A nanobody against a carrier domain-containing protein from Oxalobacteraceae

The site on this carrier domain-containing protein from Oxalobacteraceae posed a problem of mixed chemistry. Its helices and loops placed hydrophobic side chains among aspartates and glutamates. Covering nonpolar surface releases ordered water, but burying a carboxylate is costly unless something replaces the water around it. A binder had to reconcile the two.

The target sequence: MSDFNNRAALEQKIADILRKLLMIEDDIVLDVKADLVGQIGLDSIEAFDAVATLHEILGESIPTTFNPKASNSIDLLSTYIFQQFGDTGVGKILAVDIDELNMADADDSL

The starting nanobody (VHH): QVQLVESGGGLVQAGGSLRLSCAASGSFSGFFAVGWYRQAPGKERELVAAIRFFLDEVYYADSVKGRFTISRDNAKNTVYLQMNSLKPEDTAVYYCAAFRNLRGLGYWGQGTQVTVSS

Computed backbone of the complex, before any changes:
Amino acid sequence: MSDFNNRAALEQKIADILRKLLMIEDDIVLDVKADLVGQIGLDSIEAFDAVATLHEILGESIPTTFNPKASNSIDLLSTYIFQQFGDTGVGKILAVDIDELNMADADDSL
Amino acid sequence: QVQLVESGGGLVQAGGSLRLSCAASGSFSGFFAVGWYRQAPGKERELVAAIRFFLDEVYYADSVKGRFTISRDNAKNTVYLQMNSLKPEDTAVYYCAAFRNLRGLGYWGQGTQVTVSS
Repeated sequence: MSDFNNRAALEQKIADILRKLLMIEDDIVLDVKADLVGQIGLDSIEAFDAVATLHEILGESIPTTFNPKASNSIDLLSTYIFQQFGDTGVGKILAVDIDELNMADADDSL
Repeated sequence: QVQLVESGGGLVQAGGSLRLSCAASGSFSGFFAVGWYRQAPGKERELVAAIRFFLDEVYYADSVKGRFTISRDNAKNTVYLQMNSLKPEDTAVYYCAAFRNLRGLGYWGQGTQVTVSS
């Protein structure tokens, strides 16, 4: 109950991280419960990068027991973050500055 | 403009090993990851293993976990796939791809054939 506002904020933050990683236009709405493969064509390398980025923000390695199905939706990723890392981990994700995410070197050709 | 050349494929008996190499013509600077993909005849291409260059995070498909190891040598601008305990179902053309951004086209090699005989 006390985490409901944090759940919604986490879902939105994960959506914003995905938008940055995948260069998704701001006017495309991401449904937190919908399958990311169906919704935005998320493929395996993209799912891996998203999971790795979340763990980088958390300062944690991806566990060897990580279930890849947790990356099927923003809702499932949010559940995973809460279950695995609790309020502390959620706070780290919420605090991230999207503009400082480094997916590649600052590209002088872009 | 990077060019990728795969090598190390060949014919091997089941239970054997091969090491694939993906050599870049320049540096991997500006790329966030390299993936090894495979495609068997009549099947869709699948991601088999990937390495993300920040912190060297790795991914393996369930079908290869414990048998394949991805690694890199930055000095040689090369990414490796060590394939152990090979099975006939590992038979495919193996491709490396380097990714600069997630929605852009990856830079792909020409592929190297791996054939595992029983």

Residues were numbered sequentially along each chain, without an antibody numbering scheme; CDR1, CDR2 and CDR3 are the binder's variable loops. All structures and binding effects came from computed models of the complex, and none was measured. Each variant carried one mutation in the binder and was compared with the parent, the best design up to that point. The starting nanobody could not be placed reliably on the target.

Ala33Ser, in CDR1, was predicted to be deleterious. The mutation added a hydroxyl to a small nonpolar side chain. Neither parent nor variant had a dependable binding position, so no contact could account for the difference. Alanine was kept.

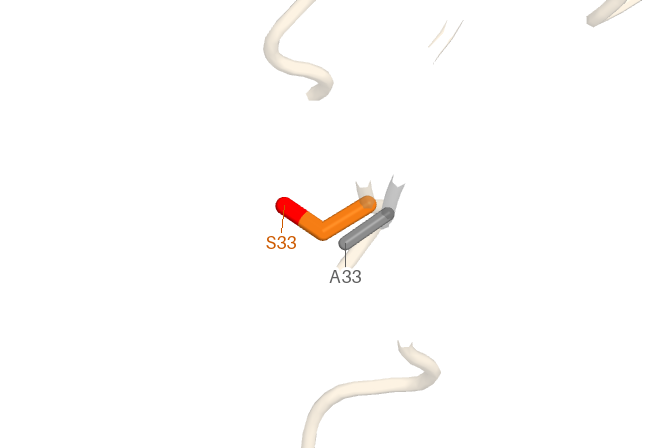
Ala33Ser, with no target residue near enough to draw; in the close-ups, the old side chain is gray, the new one orange and target residues blue. The close-ups each come from a single predicted structure, whose polar contacts are dashed; the description keeps to bonds found in a majority of the models.

For Val58Ile, in CDR2, the predicted effect was negative. Isoleucine preserved valine's branching and added one carbon, but the modelled complex remained uncertain and offered no explanation. The parent was unchanged.

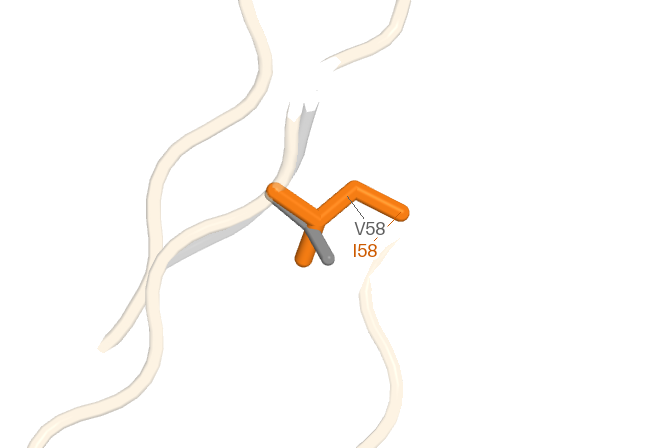
Val58Ile, with the old binder overlaid on the new pose and no target residue within drawing range.

Phe99Ile, in CDR3, was predicted to be damaging. A flat aromatic ring gave way to a smaller, branched hydrocarbon. With the binder's placement still unresolved, the loss could not be traced to the interface, and phenylalanine stayed.

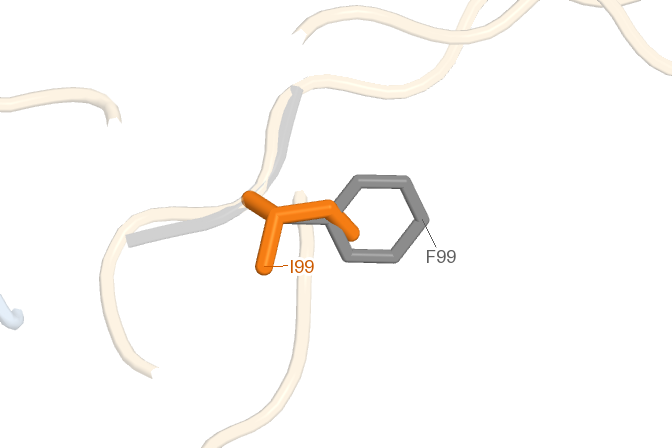
Phe99Ile, with the old binder overlaid on the new pose and no target residue close by.

In CDR2, Tyr59Leu had a negative predicted effect. Leucine retained hydrophobic bulk while giving up the ring and its hydroxyl. It brought no well-defined complex and was not carried forward.

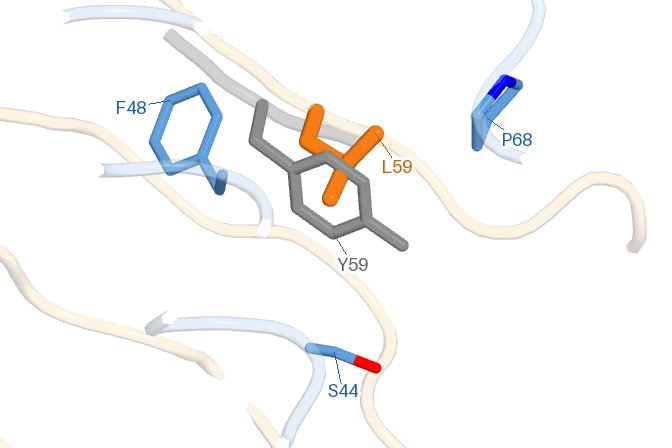
Tyr59Leu, shown with target Ser44, Phe48 and Pro68.

Tyr59Gly was also predicted to be deleterious. Removing the side chain altogether left the binding position in doubt, so there were again no trustworthy contacts to compare. The starting design remained the parent.

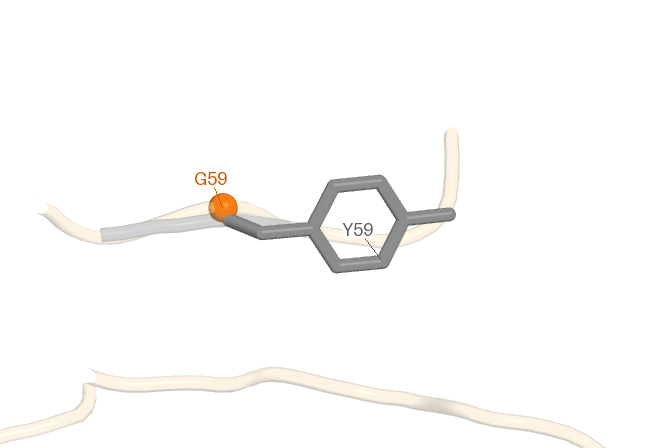
Tyr59Gly, with the old binder overlaid on the new pose and no target residue near enough to show.

Leu55Gly, in CDR2, was predicted to be strongly beneficial. The nanobody now took up a credible position on the target, although Gly55 itself made no consistent contact with it. The gain was therefore probably indirect. Glycine can adopt backbone angles that are difficult for other residues, so it may have eased a turn in the loop, or simply removed obstructing bulk. This variant became the parent, and its contacts gave a basis for interpreting further mutations.

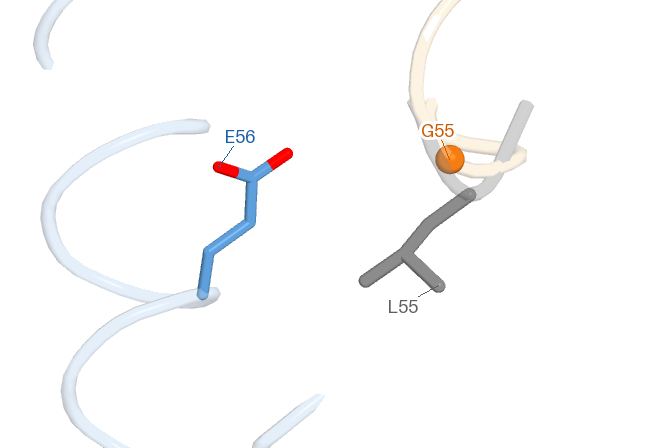
Leu55Gly, shown with target Glu56.

Tyr59Gln, in CDR2 of this new parent, was predicted to be severely damaging. The tyrosine had rested against target Phe48, and with glutamine the complex could no longer be modelled with confidence. A flexible polar amide was presumably a poor substitute for a broad ring against a phenylalanine. A preference for an aromatic residue would also fit the leucine and glycine results, though those came from a binder with no settled position. Tyr59 was retained.

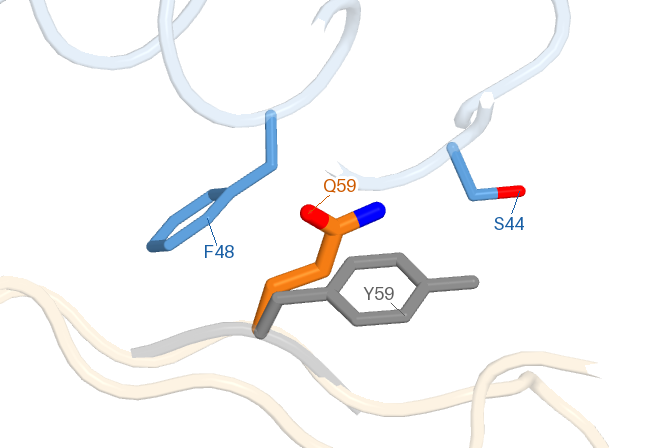
Tyr59Gln, overlaid on the parent's pose, with target Ser44 and Phe48.

The predicted effect of Arg103Tyr, in CDR3, was strongly negative. The arginine had lain against target Leu22, hydrogen-bonded to the backbone of target Ile40 and formed a salt bridge with target Glu46. Tyrosine offered bulk and a hydroxyl but no positive charge, and the variant had no reliable placement. Arginine, which stayed, seemed to suit this patch because it combines a hydrocarbon stem with a charged, hydrogen-donating tip.

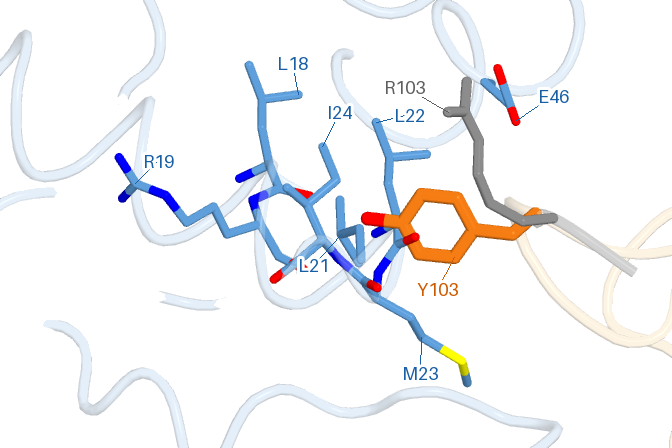
Arg103Tyr, overlaid on the parent's pose, with target residues including Leu22, Met23 and Glu46.

Arg52Tyr, in CDR2, was predicted to be highly deleterious. In the parent, Arg52 ran alongside target Phe48 and Ala52 and paired with the carboxylates of target Asp49 and Glu56. With tyrosine, no convincing complex emerged. A ring might have covered the nonpolar residues, but it could not balance the acids, which was the likely cause of the loss. The mutation was discarded.

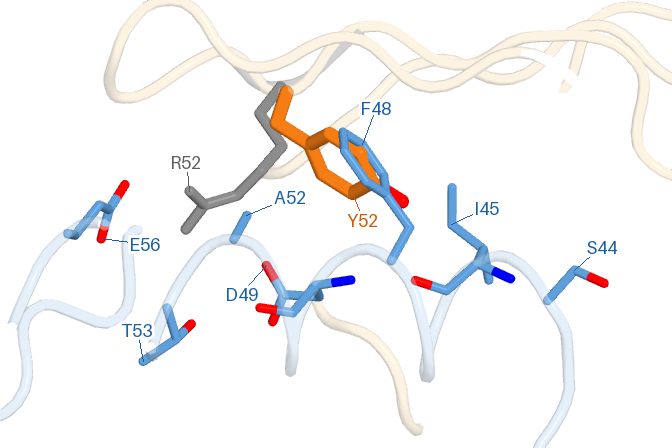
Arg52Tyr, overlaid on the parent's pose, with target residues including Phe48, Asp49, Ala52 and Glu56.

For Gly30Asn, in CDR1, the predicted effect was negative and large. Glycine had only grazed target Asp105, and asparagine only grazed target Asp107, while binder Arg103 gained some packing against target Glu46. These small shifts did not explain the result. The loop may have needed glycine's flexibility or small size, and Gly30 was kept.

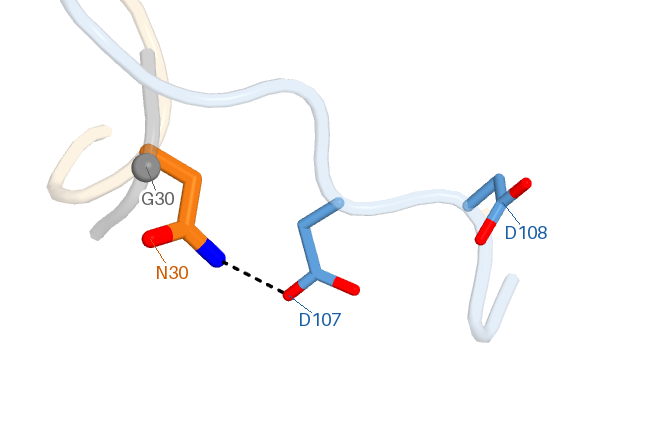
Gly30Asn, shown with target Asp107 and Asp108.

Arg103Met, in CDR3, was predicted to be very damaging. Methionine resembles the long stem of arginine and might in principle have covered target Leu22, but it could neither donate a hydrogen bond to the target's Ile40 backbone nor neutralize its Glu46. The binding position became uncertain, as it had with tyrosine. Both results suggested that the charged tip mattered, and the parent stood.

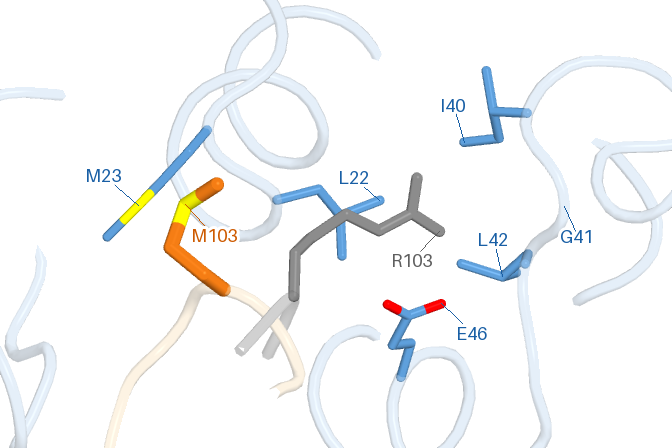
Arg103Met, overlaid on the parent's pose, with target residues including Leu22, Ile40, Gly41 and Glu46.

Asn101Arg, also in CDR3, was predicted to be advantageous. The asparagine had just brushed target Met23. The longer arginine formed a salt bridge with target Asp49, lay against target Met103 and hydrogen-bonded to the backbone of target Ala104.

CDR1 also engaged the target's C-terminal stretch. Binder Ser29 hydrogen-bonded to Asp107, the backbone of binder Phe31 bonded to that of Ala106, and binder Phe32 settled against Asp105. Framework Leu47 lost its contact with target Ile45. One plausible reading was that the new arginine both satisfied an acid and held the target's tail where CDR1 could reach it. The variant became the parent, carrying Gly55 and Arg101.

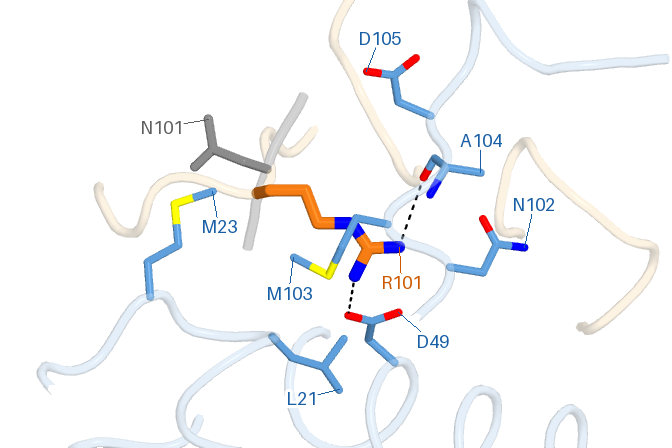
Asn101Arg, shown with target residues including Met23, Asp49, Met103 and Ala104.

Glu57Asn, in CDR2, had a positive predicted effect. The glutamate had pressed against target Phe48, Ala52 and Ile62, nonpolar neighbours that offered nothing to its charge. Asparagine kept the contact with Ile62 and added a hydrogen bond to that residue's backbone. Its amide can donate hydrogen bonds, which a carboxylate cannot, and removing a negative charge may also have reduced repulsion from the acidic target. The mutation could not separate these explanations. Asn57 joined Gly55 and Arg101 in the parent.

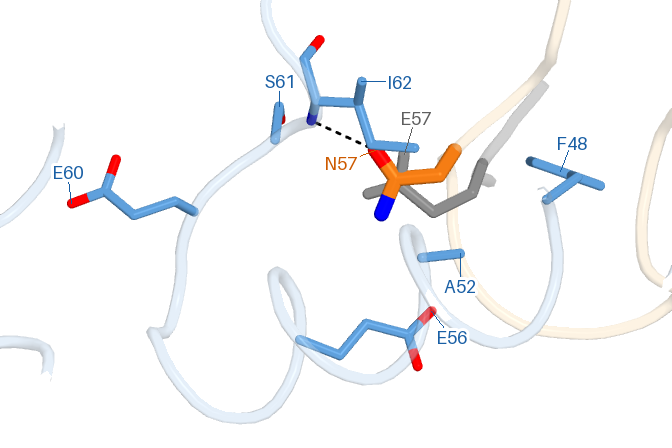
Glu57Asn, shown with target residues including Phe48, Ala52, Glu56 and Ile62.

Gly104Arg, in CDR3, was predicted to be neutral. The glycine had no lasting target contact, whereas the arginine formed a salt bridge with target Glu46 and hydrogen bonds to the backbone of target Ile40 and Gly41. However, binder Arg103 lost its hold on target Leu22 and Ile40, and binder Arg101 gave up its bond to target Ala104 while gaining contact with target Met23. The new arginine apparently competed for partners that its neighbour already served. Glycine was retained.

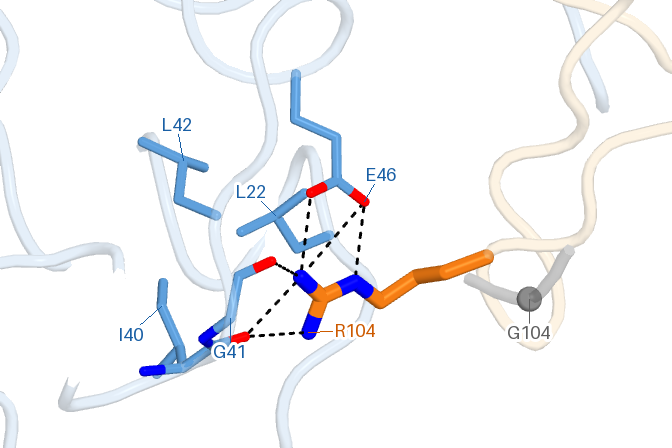
Gly104Arg, shown with target Leu22, Ile40, Gly41, Leu42 and Glu46.

Further along CDR3, Gly106His was predicted to be tolerated, with essentially no net change. Neither residue made steady contact with the target. Elsewhere, binder Phe32 and Leu47 came against target Ile45 as binder Ala33 left it. Binder Arg52 lost contact with target Ala52, and binder Arg101 lost its bond to target Ala104. These rearrangements seemed to cancel, and the mutation was not adopted.

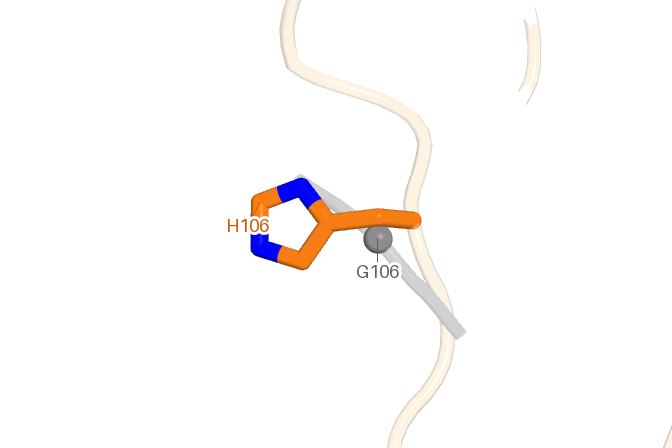
Gly106His, with no target residue close enough to be drawn.

Val58Ile, now made in CDR2 of the current parent, was predicted to be deleterious. Valine had lightly touched target Phe48, and isoleucine made similarly marginal contact with Phe48 and Ile62. Binder Asn57 gained packing against target Phe48 and Ala52, but the backbone of binder Gly30 lost a hydrogen bond to target Asp107. The extra carbon may have shifted the binder slightly, though the contacts gave no clear reason common to both tests of this mutation. Valine stayed.

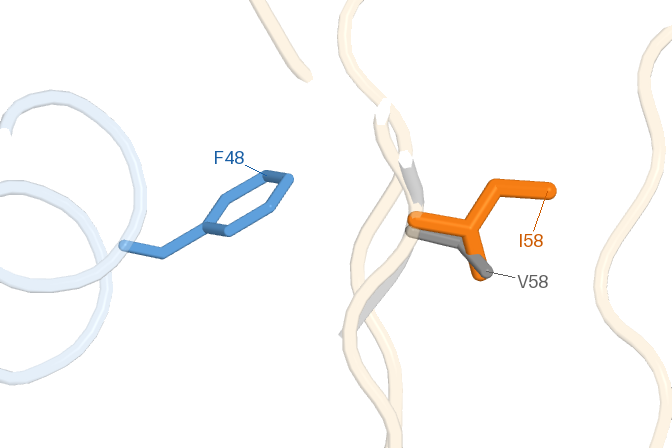
Val58Ile, shown with target Phe48.

Phe32Asn, in CDR1, was predicted to be strongly deleterious. The ring had lain against target Asp49 and Asp105. Asparagine hydrogen-bonded to Asp49, and there were other gains: binder Ala33 met target Phe48, binder Tyr37 bonded to target Asp43, and binder Leu47 met target Ile45. Yet binder Ser29, Gly30 and Phe31 all lost their hydrogen bonds to the target's tail at Ala106 and Asp107. The ring probably braced CDR1 against that tail, so a polar residue was a poor exchange even beside acidic neighbours. Phe32 was kept.

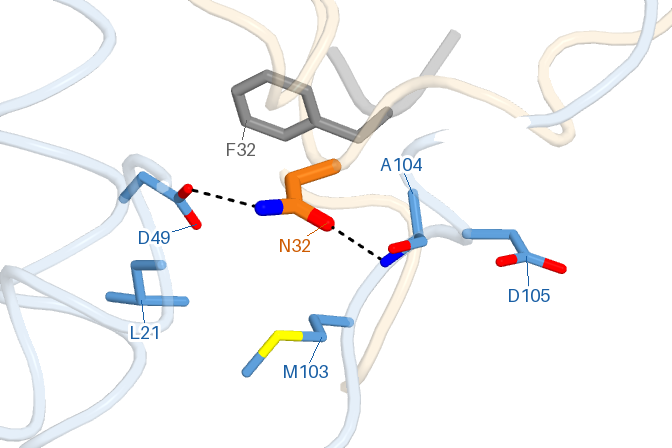
Phe32Asn, shown with target residues including Asp49, Met103, Ala104 and Asp105.

For Ser29His, in CDR1, the predicted effect was negative. Serine had hydrogen-bonded to target Asp107, while histidine only skimmed Ala106 and Asp107. Binder Gly30, Phe32 and Arg101 also lost their links to target Asp107, Asp105 and Ala104, respectively. Binder Leu47 gained contact with target Ile45, and binder Arg52 bonded to the backbone of target Asp49, but these did not compensate. The small hydroxyl seemed to fit beside the tail better than an imidazole ring, and the parent was unchanged.

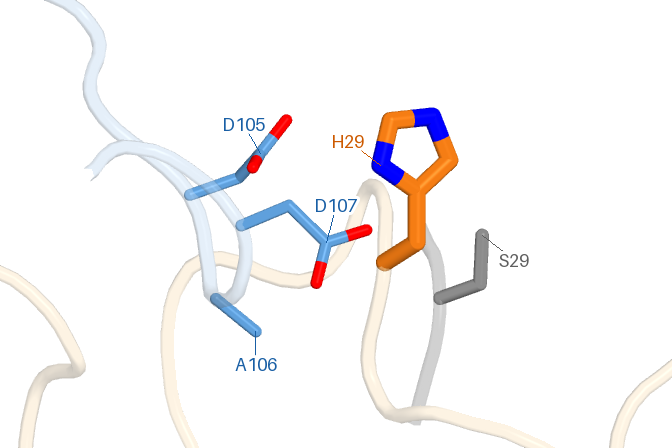
Ser29His, shown with target Asp105, Ala106 and Asp107.

Arg103Leu, in CDR3, had a strongly negative predicted effect. In this parent, the arginine contacted target Leu22, hydrogen-bonded to the backbone of target Ile40 and Gly41, and paired with target Glu46. Leucine could supply only the nonpolar part, and the model lost any dependable binding position. Tyrosine, methionine and leucine differed in shape but all lacked the guanidinium group, making its absence the likeliest shared cause. Arginine was retained.

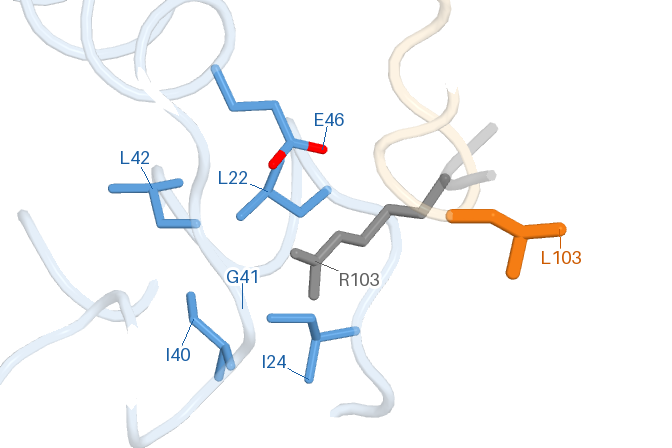
Arg103Leu, overlaid on the parent's pose, with target residues including Leu22, Ile40, Gly41 and Glu46.

The best design overall carried Leu55Gly, Asn101Arg and Glu57Asn. It was predicted to bind far better than the starting nanobody, and its interface was modelled with confidence.

The final sequence: QVQLVESGGGLVQAGGSLRLSCAASGSFSGFFAVGWYRQAPGKERELVAAIRFFGDNVYYADSVKGRFTISRDNAKNTVYLQMNSLKPEDTAVYYCAAFRRLRGLGYWGQGTQVTVSS

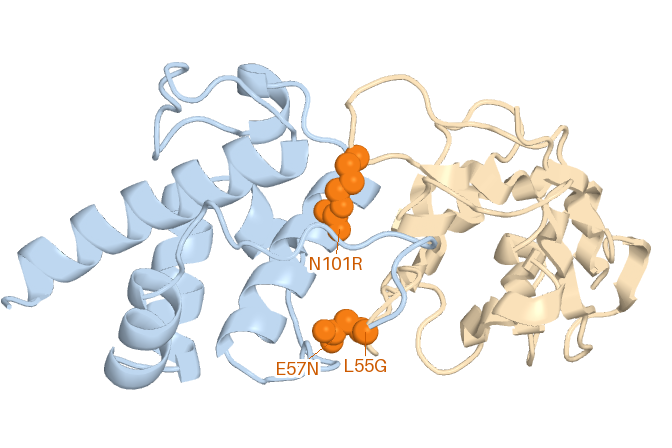
The whole final complex, with the target pale blue, the binder pale orange and the side chains that differ from the start as orange spheres.

For this target, the predictions favored arginine where an acid lay beside nonpolar surface. Binder Arg52 served target Asp49 and Glu56 while lying along Phe48 and Ala52. Binder Arg101 joined target Asp49 to the region of Met103 and Ala104, and binder Arg103 engaged target Glu46, Leu22 and the backbone of Ile40 and Gly41. A further arginine at binder position 104, sharing partners already occupied, brought no predicted gain.

Around these charges, the predictions favored an aromatic ring at binder position 59 against target Phe48, and another at position 32 against target Asp49 and Asp105. Binder Ala33 and Phe99 covered target Ile45 in the final model. The preferred choices elsewhere in the binder were a small hydroxyl at 29 for target Asp107, a neutral amide at 57 for the target's Ile62 backbone, valine at 58, and glycine at 30 and 55. The predictions argued against uncharged replacements for Arg52 or Arg103, polar amides in place of the rings at 32 and 59, an acid at 57, and added bulk where CDR1 met the target's tail.